Q: What is the target, and how does the starting design sit on it?

A: The target is bacterial large ribosomal subunit protein bL17: MRHRKEGRTLGRTKTEREAMMRNLADSLIVHGSISTTLAKAKELRRVVEPLVTKAKSDTLAARRNARKTLYTDGAVRELFQTLGPRYKDRNGGYTRIVKTGARSNDAAETAVIEFVV

The binder is a nanobody, numbered sequentially along its chain: QVQLVESGGGLVQPGGSLRLSCAASGSSGNVYYSGWYRQAPGKQRELVAHITSEGDIDYADSVKGRFTISRDNAKNTVYLQMNSLKPEDTAVYYCNERYIKPLTEGSLFDIVYQSWGQGTQVTVSS

Backbone model:
């Protein structure tokens, strides 16, 4: 039983979580800095930092591979034209997470995730 | 749009003190970060001090113990108290504030944007 007896998606399915992470990765790359929950920011870091590492070598094959995660051509362009070159001499640590607190005591903690400069 | 106006700069002798103010005007979102940066001629802009909405404060090593950042939320003003000034503190000081702009309800993330002031000159010289 999928437990998803509900149309209530309080804990997302694997496919939904993957789509959410792809959307967040695309948005982080395009905007450079976004605010979300702390848990999502930590998971997003694990998705995005490997993309930046791969983007240090700008090839057609690398761009196609990034497209498996990123939805938009704008995100792919930003990844390869800006982020890859920016971090050419750095191994990891391309992002930082700044905690911004919760809106209430029972709300999930929020954070900003952003590329370091 | 938020506009930031710095004031309080000037010429001061070594060992002297100045208090910089940065007043925000216009509509603002949730401010989560206020910071002071400085840029000396021929150098890159560098962080001096920041304060977050959760009260986290940090200082550049070169100013720690001499400078104090604070924020008055009722006045939408951030301050930098600078004591024991040295010639090496000579620079244009810039205020920076960062905001969370909520998107539509249900969005997975909110956008972050920032504003910079025009700068105020601090000169420390005998």
């Amino acid at each position: 039983m999928r437990h998803r007896k509900e149309g209530r998606t309080l804990g997302r399915t694997k496919t939904e979580r993957e789509a959410m992470m792809r959307n967040l990765a695309d948005s982080l790359i395009v905007h450079g800095s976004i605010s979300t929950t702390l848990a999502k920011a930590k998971e997003l870091r694990r998705v995005v930092e490997p993309l930046v590492t791969k983007a240090k070598s700008d090839t057609l094959a690398a761009r196609r591979n990034a497209r498996k995660t990123l939805y938009t051509d704008g995100a792919v362009r930003e990844l390869f034209q800006t982020l890859g070159p920016r971090y050419k001499d750095r191994n990891g640590g391309y992002t930082r997470i700044v905690k911004t607190g919760a809106r209430s005591n029972d709300a999930a903690e929020t954070a900003v995730i952003e590329f370091v400069v | 749009q938020v506009q930031l106006v710095e004031s309080g700069g000037g010429l001061v002798q070594p060992g002297g003190s100045l208090r910089l103010s940065c007043a925000a005007s216009g509509s603002s979102g949730n401010v989560y970060y206020s910071g002071w940066y400085r840029q000396a001629p021929g150098k890159q802009r560098e962080l001096v001090a920041h304060i977050t909405s959760e009260g986290d404060i940090d200082y550049a090593d070169s100013v720690k113990g001499r400078f104090t950042i604070s924020r008055d939320n009722a006045k939408n003003t951030v301050y930098l108290q600078m004591n024991s000034l040295k010639p090496e503190d000579t620079a244009v000081y810039y205020c920076n504030e960062r905001y969370i702009k909520p998107l539509t309800e249900g969005s997975l993330f909110d956008i972050v944007y920032q504003s910079w002031g025009q700068g105020t000159q601090v000169t420390v010289s005998s």

Its CDR3 lies against target helices and strands, with L108 on target M20 and L24, F109 beside it, and D110 pairing backbone to backbone with target S35. Binder Y32 rests on the strands, and binder R98 forms a salt bridge with target E114. All structures and outcomes here are computed, and no binder has been made or tested.

Q: What does T104G do? This CDR3 threonine has no lasting contact with the target.

A: It comes out ahead in the prediction and becomes the baseline. Glycine makes no lasting contact either, so the interface offers no explanation, though the loop may bend more easily.

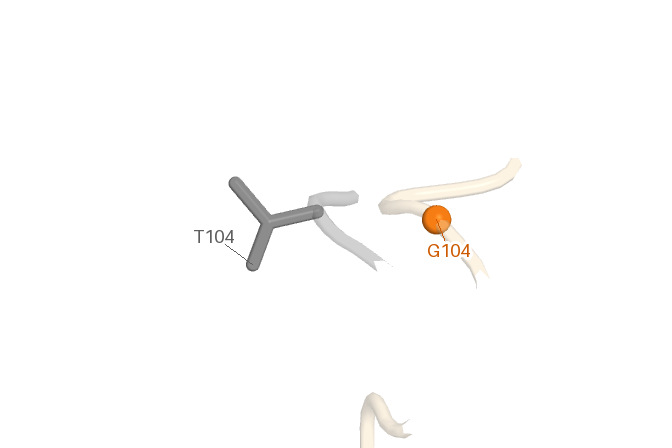
T104G, with no target residue near enough to draw; close-ups show the old side chain in gray, the new in orange and target residues in blue. The close-ups each come from a single predicted structure, whose polar contacts are dashed; the text follows the consensus of the predictions, so the two can differ.

Q: And I111L, where the CDR3 isoleucine leans on target H31?

A: Predicted affinity increases, and the mutation is kept. Leucine touches the same histidine, while binder I100 and V112 each lose a contact. The cause is unclear; leucine's different branching may fit better.

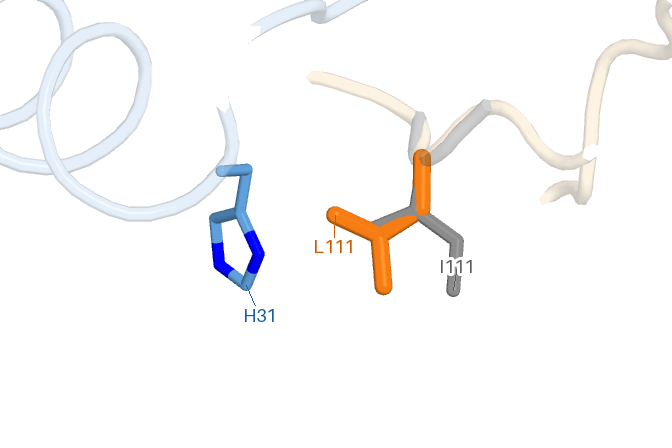
I111L beside target H31.

Q: G106 in CDR3 has no steady partner on the target. What about G106L?

A: It is predicted to be harmless but no help, so the baseline stands. Leucine reaches target M1, but chain ends are often mobile, and that contact may be worth little.

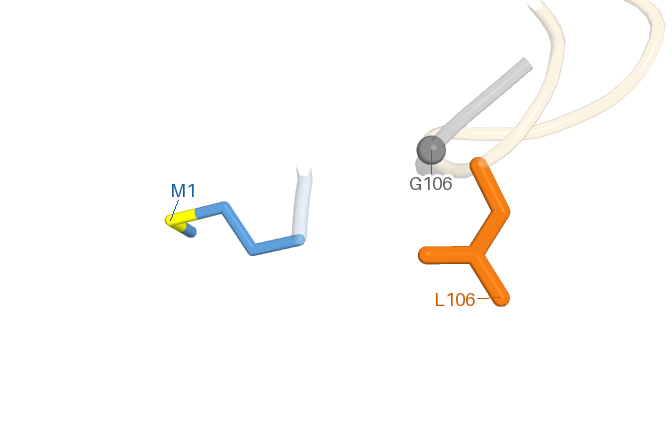
G106L with target M1.

Q: In the baseline, Y32 of CDR1 touches target T100 and V112 and hydrogen-bonds to E114. How does Y32F fare?

A: It ranks about level, and tyrosine stays. Phenylalanine gives up the hydrogen bond, keeps the other contacts and adds target V98. The hydroxyl appears dispensable.

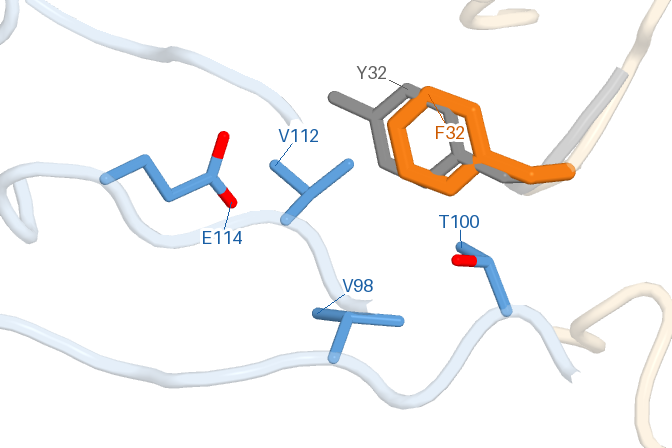
Y32F among target V98, T100, V112 and E114.

Q: The binder's own V112, in CDR3, meets target S33 and V112. What happens with V112A?

A: The calculation disfavors it. Alanine still touches S33 but falls short of the target's valine, probably leaving some nonpolar surface uncovered.

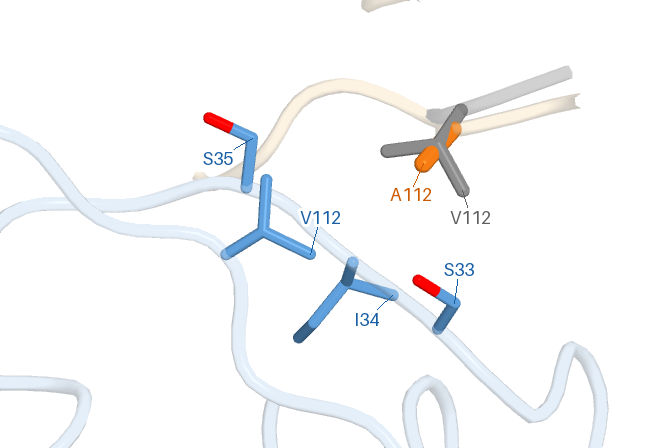
Binder V112A opposite target S33, I34, S35 and V112.

Q: What if Y32N replaces the tyrosine spanning target T100, V112 and E114?

A: That variant ranks far lower. Asparagine only grazes T100, and binder E54 and I100 lose touch with that residue too. A short polar side chain seems a poor cover for this largely nonpolar patch.

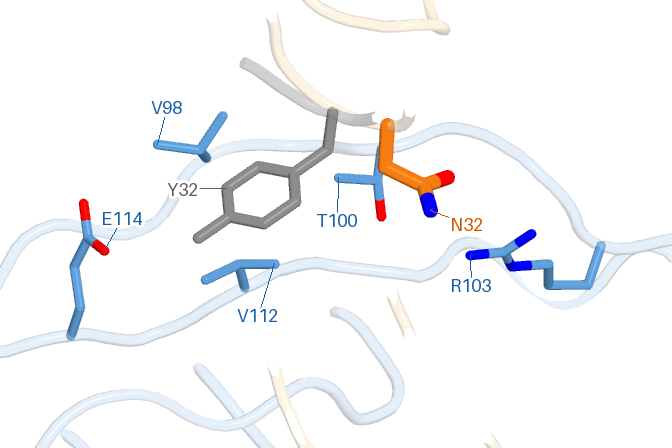
Y32N with target V98, T100, R103, V112 and E114.

Q: And Y32M, at the same tyrosine?

A: Predicted affinity decreases sharply. Methionine reaches target T100 and V112, but binder T52 and E54 lose contacts on the strand. Since phenylalanine is tolerated, the likely requirement is a flat, rigid ring, beyond mere hydrophobicity.

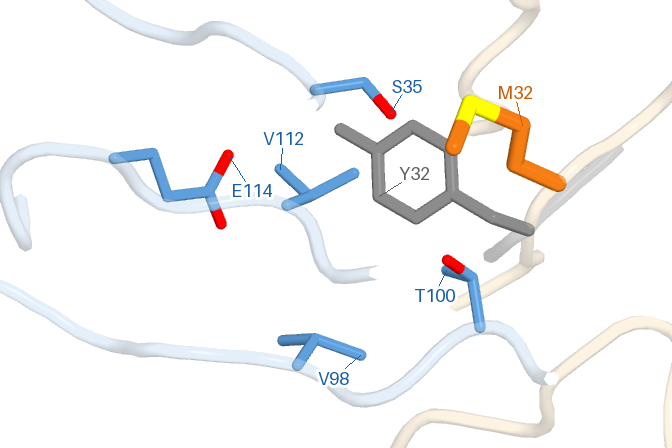
Y32M with target S35, V98, T100, V112 and E114.

Q: F109 in CDR3 nestles among target L24, S27, H31 and I34. What does F109W do?

A: It comes out behind in the prediction, although tryptophan keeps all those partners and adds hydrogen bonds to target N23 and S27. The contacts don't explain this; the larger ring may fit awkwardly between helix and strand.

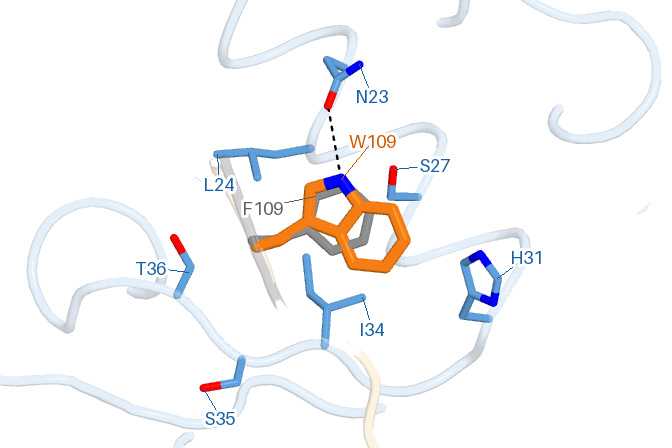
F109W amid target N23, L24, S27, H31, I34, S35 and T36.

Q: How about F109Q, in that same pocket?

A: The calculation strongly disfavors it. Glutamine touches target L24 and I34 and hydrogen-bonds to S27, but loses H31. A polar amide presumably cannot replace a ring against these greasy side chains.

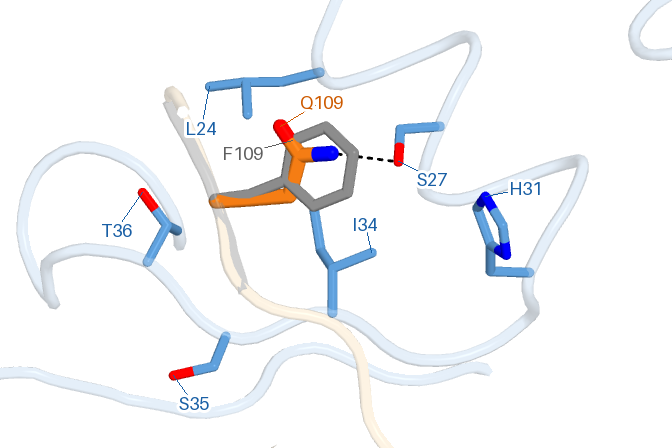
F109Q near target L24, S27, H31, I34, S35 and T36.

Q: Back at the binder valine facing target S33 and V112, what comes of V112P?

A: It is predicted to be helpful and joins the baseline. Proline holds both contacts and adds target I34. The pose also shifts: binder Y32 and E54 leave target T100 and settle against E114 and V98 respectively, while binder Y33 meets target R96. Proline restricts the backbone and may fix the loop in a shape that suits these strands.

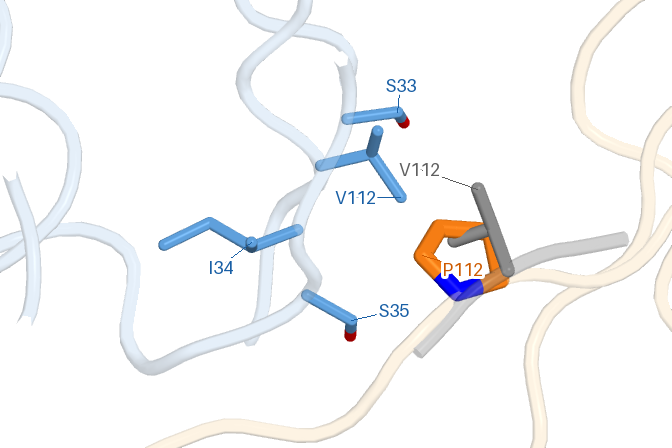
Binder V112P against target S33, I34, S35 and V112.

Q: With that proline on target S33, I34 and V112, what does P112I do?

A: It ranks far below the baseline. Isoleucine touches the same residues, yet binder Y32 and E54 slip back toward target T100. This suggests that proline contributes through backbone shape more than through contact alone.

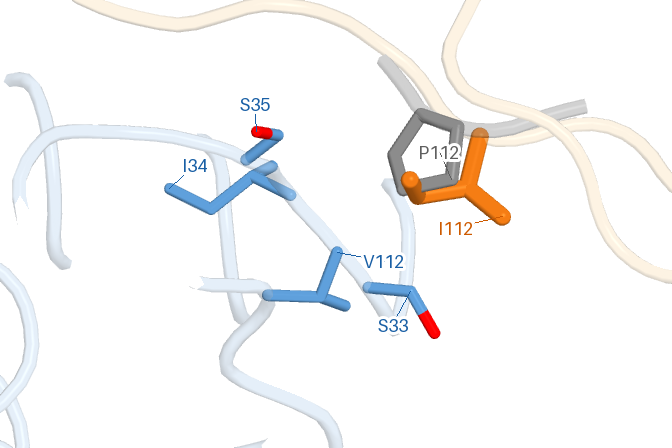
Binder P112I facing target S33, I34, S35 and V112.

Q: T52 in CDR2 rests on target V98. What about T52S?

A: It is predicted to be very harmful. Serine still touches V98, but binder E54 loses that contact and Y32 moves back toward target T100. Threonine's methyl group may help seat this side of the interface.

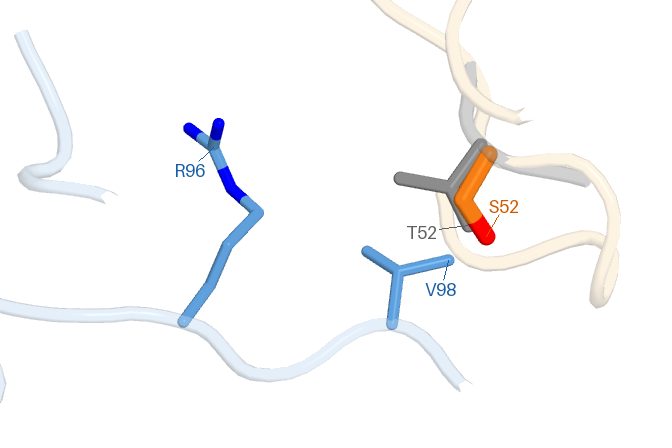
T52S near target R96 and V98.

Q: D110 in CDR3 forms the backbone hydrogen bond with target S35. How does D110H fare?

A: Predicted affinity decreases. The backbone bond survives, so the contacts leave this unexplained. Aspartate's negative charge may suit such a basic target, or it may steady the loop.

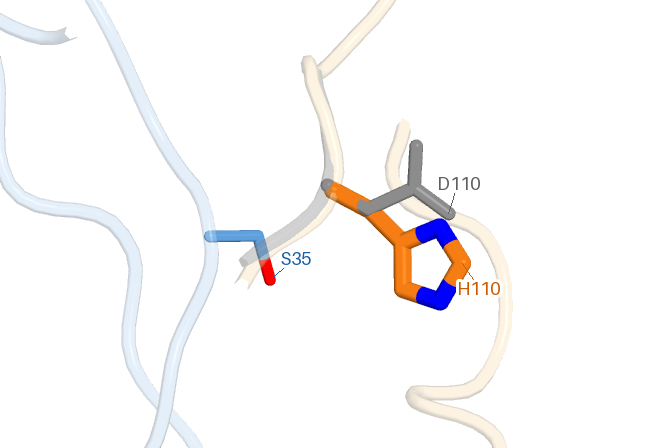
D110H beside target S35.

Q: F109 now contacts target L24, S27 and I34. What happens with F109I?

A: It falls far behind in the prediction. Of those partners isoleucine keeps only I34, and binder Y32 and E54 lose contacts as well. It seems too short to bridge strand and helix, so phenylalanine looks the best match in size and shape.

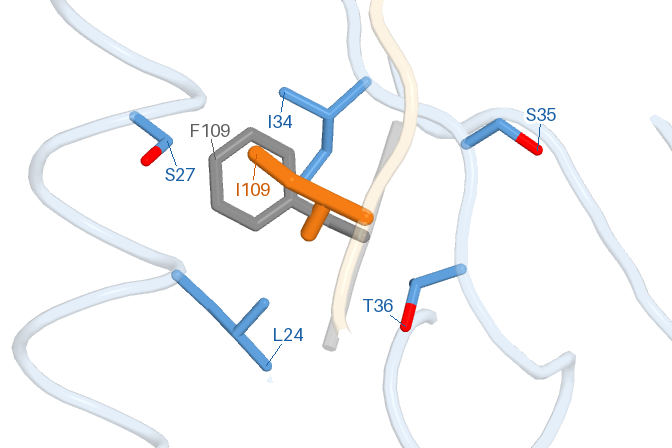
F109I with target L24, S27, I34, S35 and T36.

Q: And P112G, replacing the proline that lies on target S33, I34 and V112?

A: It ranks far lower, and the calculation cannot place the binder reliably, so no new contacts can be described. Glycine removes both the nonpolar ring and its backbone restraint, which plausibly unsettles the loop.

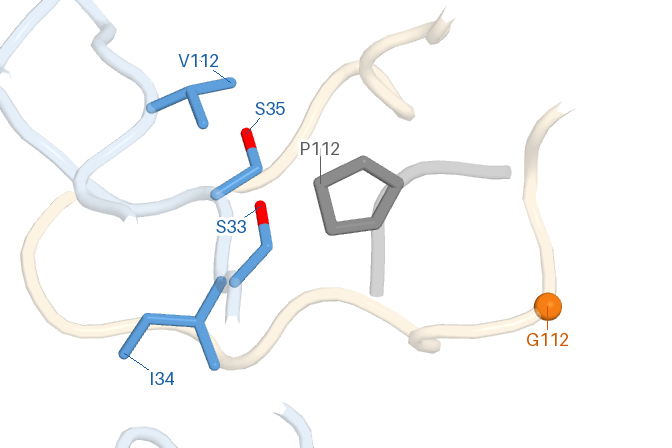
Binder P112G laid onto the earlier design's pose, with target S33, I34, S35 and V112.

Q: Which design is best overall?

A: The one carrying T104G/I111L/V112P, which ranks far above the start and has a confidently predicted interface: QVQLVESGGGLVQPGGSLRLSCAASGSSGNVYYSGWYRQAPGKQRELVAHITSEGDIDYADSVKGRFTISRDNAKNTVYLQMNSLKPEDTAVYYCNERYIKPLGEGSLFDLPYQSWGQGTQVTVSS

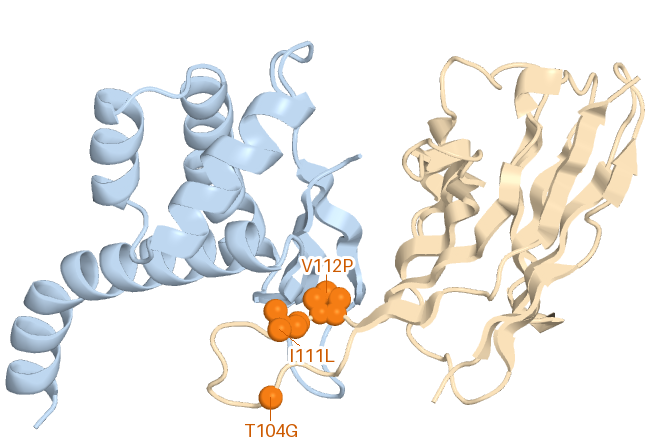
The whole final complex, with the target pale blue, the binder pale orange and side chains that differ from the start as orange spheres.

Q: What does this target want from a binder?

A: The predictions favor a well-shaped CDR3 lying along the target strand from S33 to T36. That means phenylalanine at binder 109, between target L24, S27 and I34; aspartate at 110, its backbone paired with S35; leucine at 111, against H31; and proline at 112, over S33, I34 and V112. Glycine is preferred to threonine at 104, without a direct contact.

Around target V98 and V112, they favor tyrosine or phenylalanine at binder 32 and threonine at 52. Binder L108 on the helix and R98's salt bridge to target E114 persist, though neither is varied here.

The calculation argues against removing the ring at 32, enlarging or removing it at 109, swapping proline 112 for isoleucine or glycine, and trimming threonine 52. Extra contacts alone are a poor guide: neither reaching target M1 nor adding hydrogen bonds from binder 109 improves predicted affinity.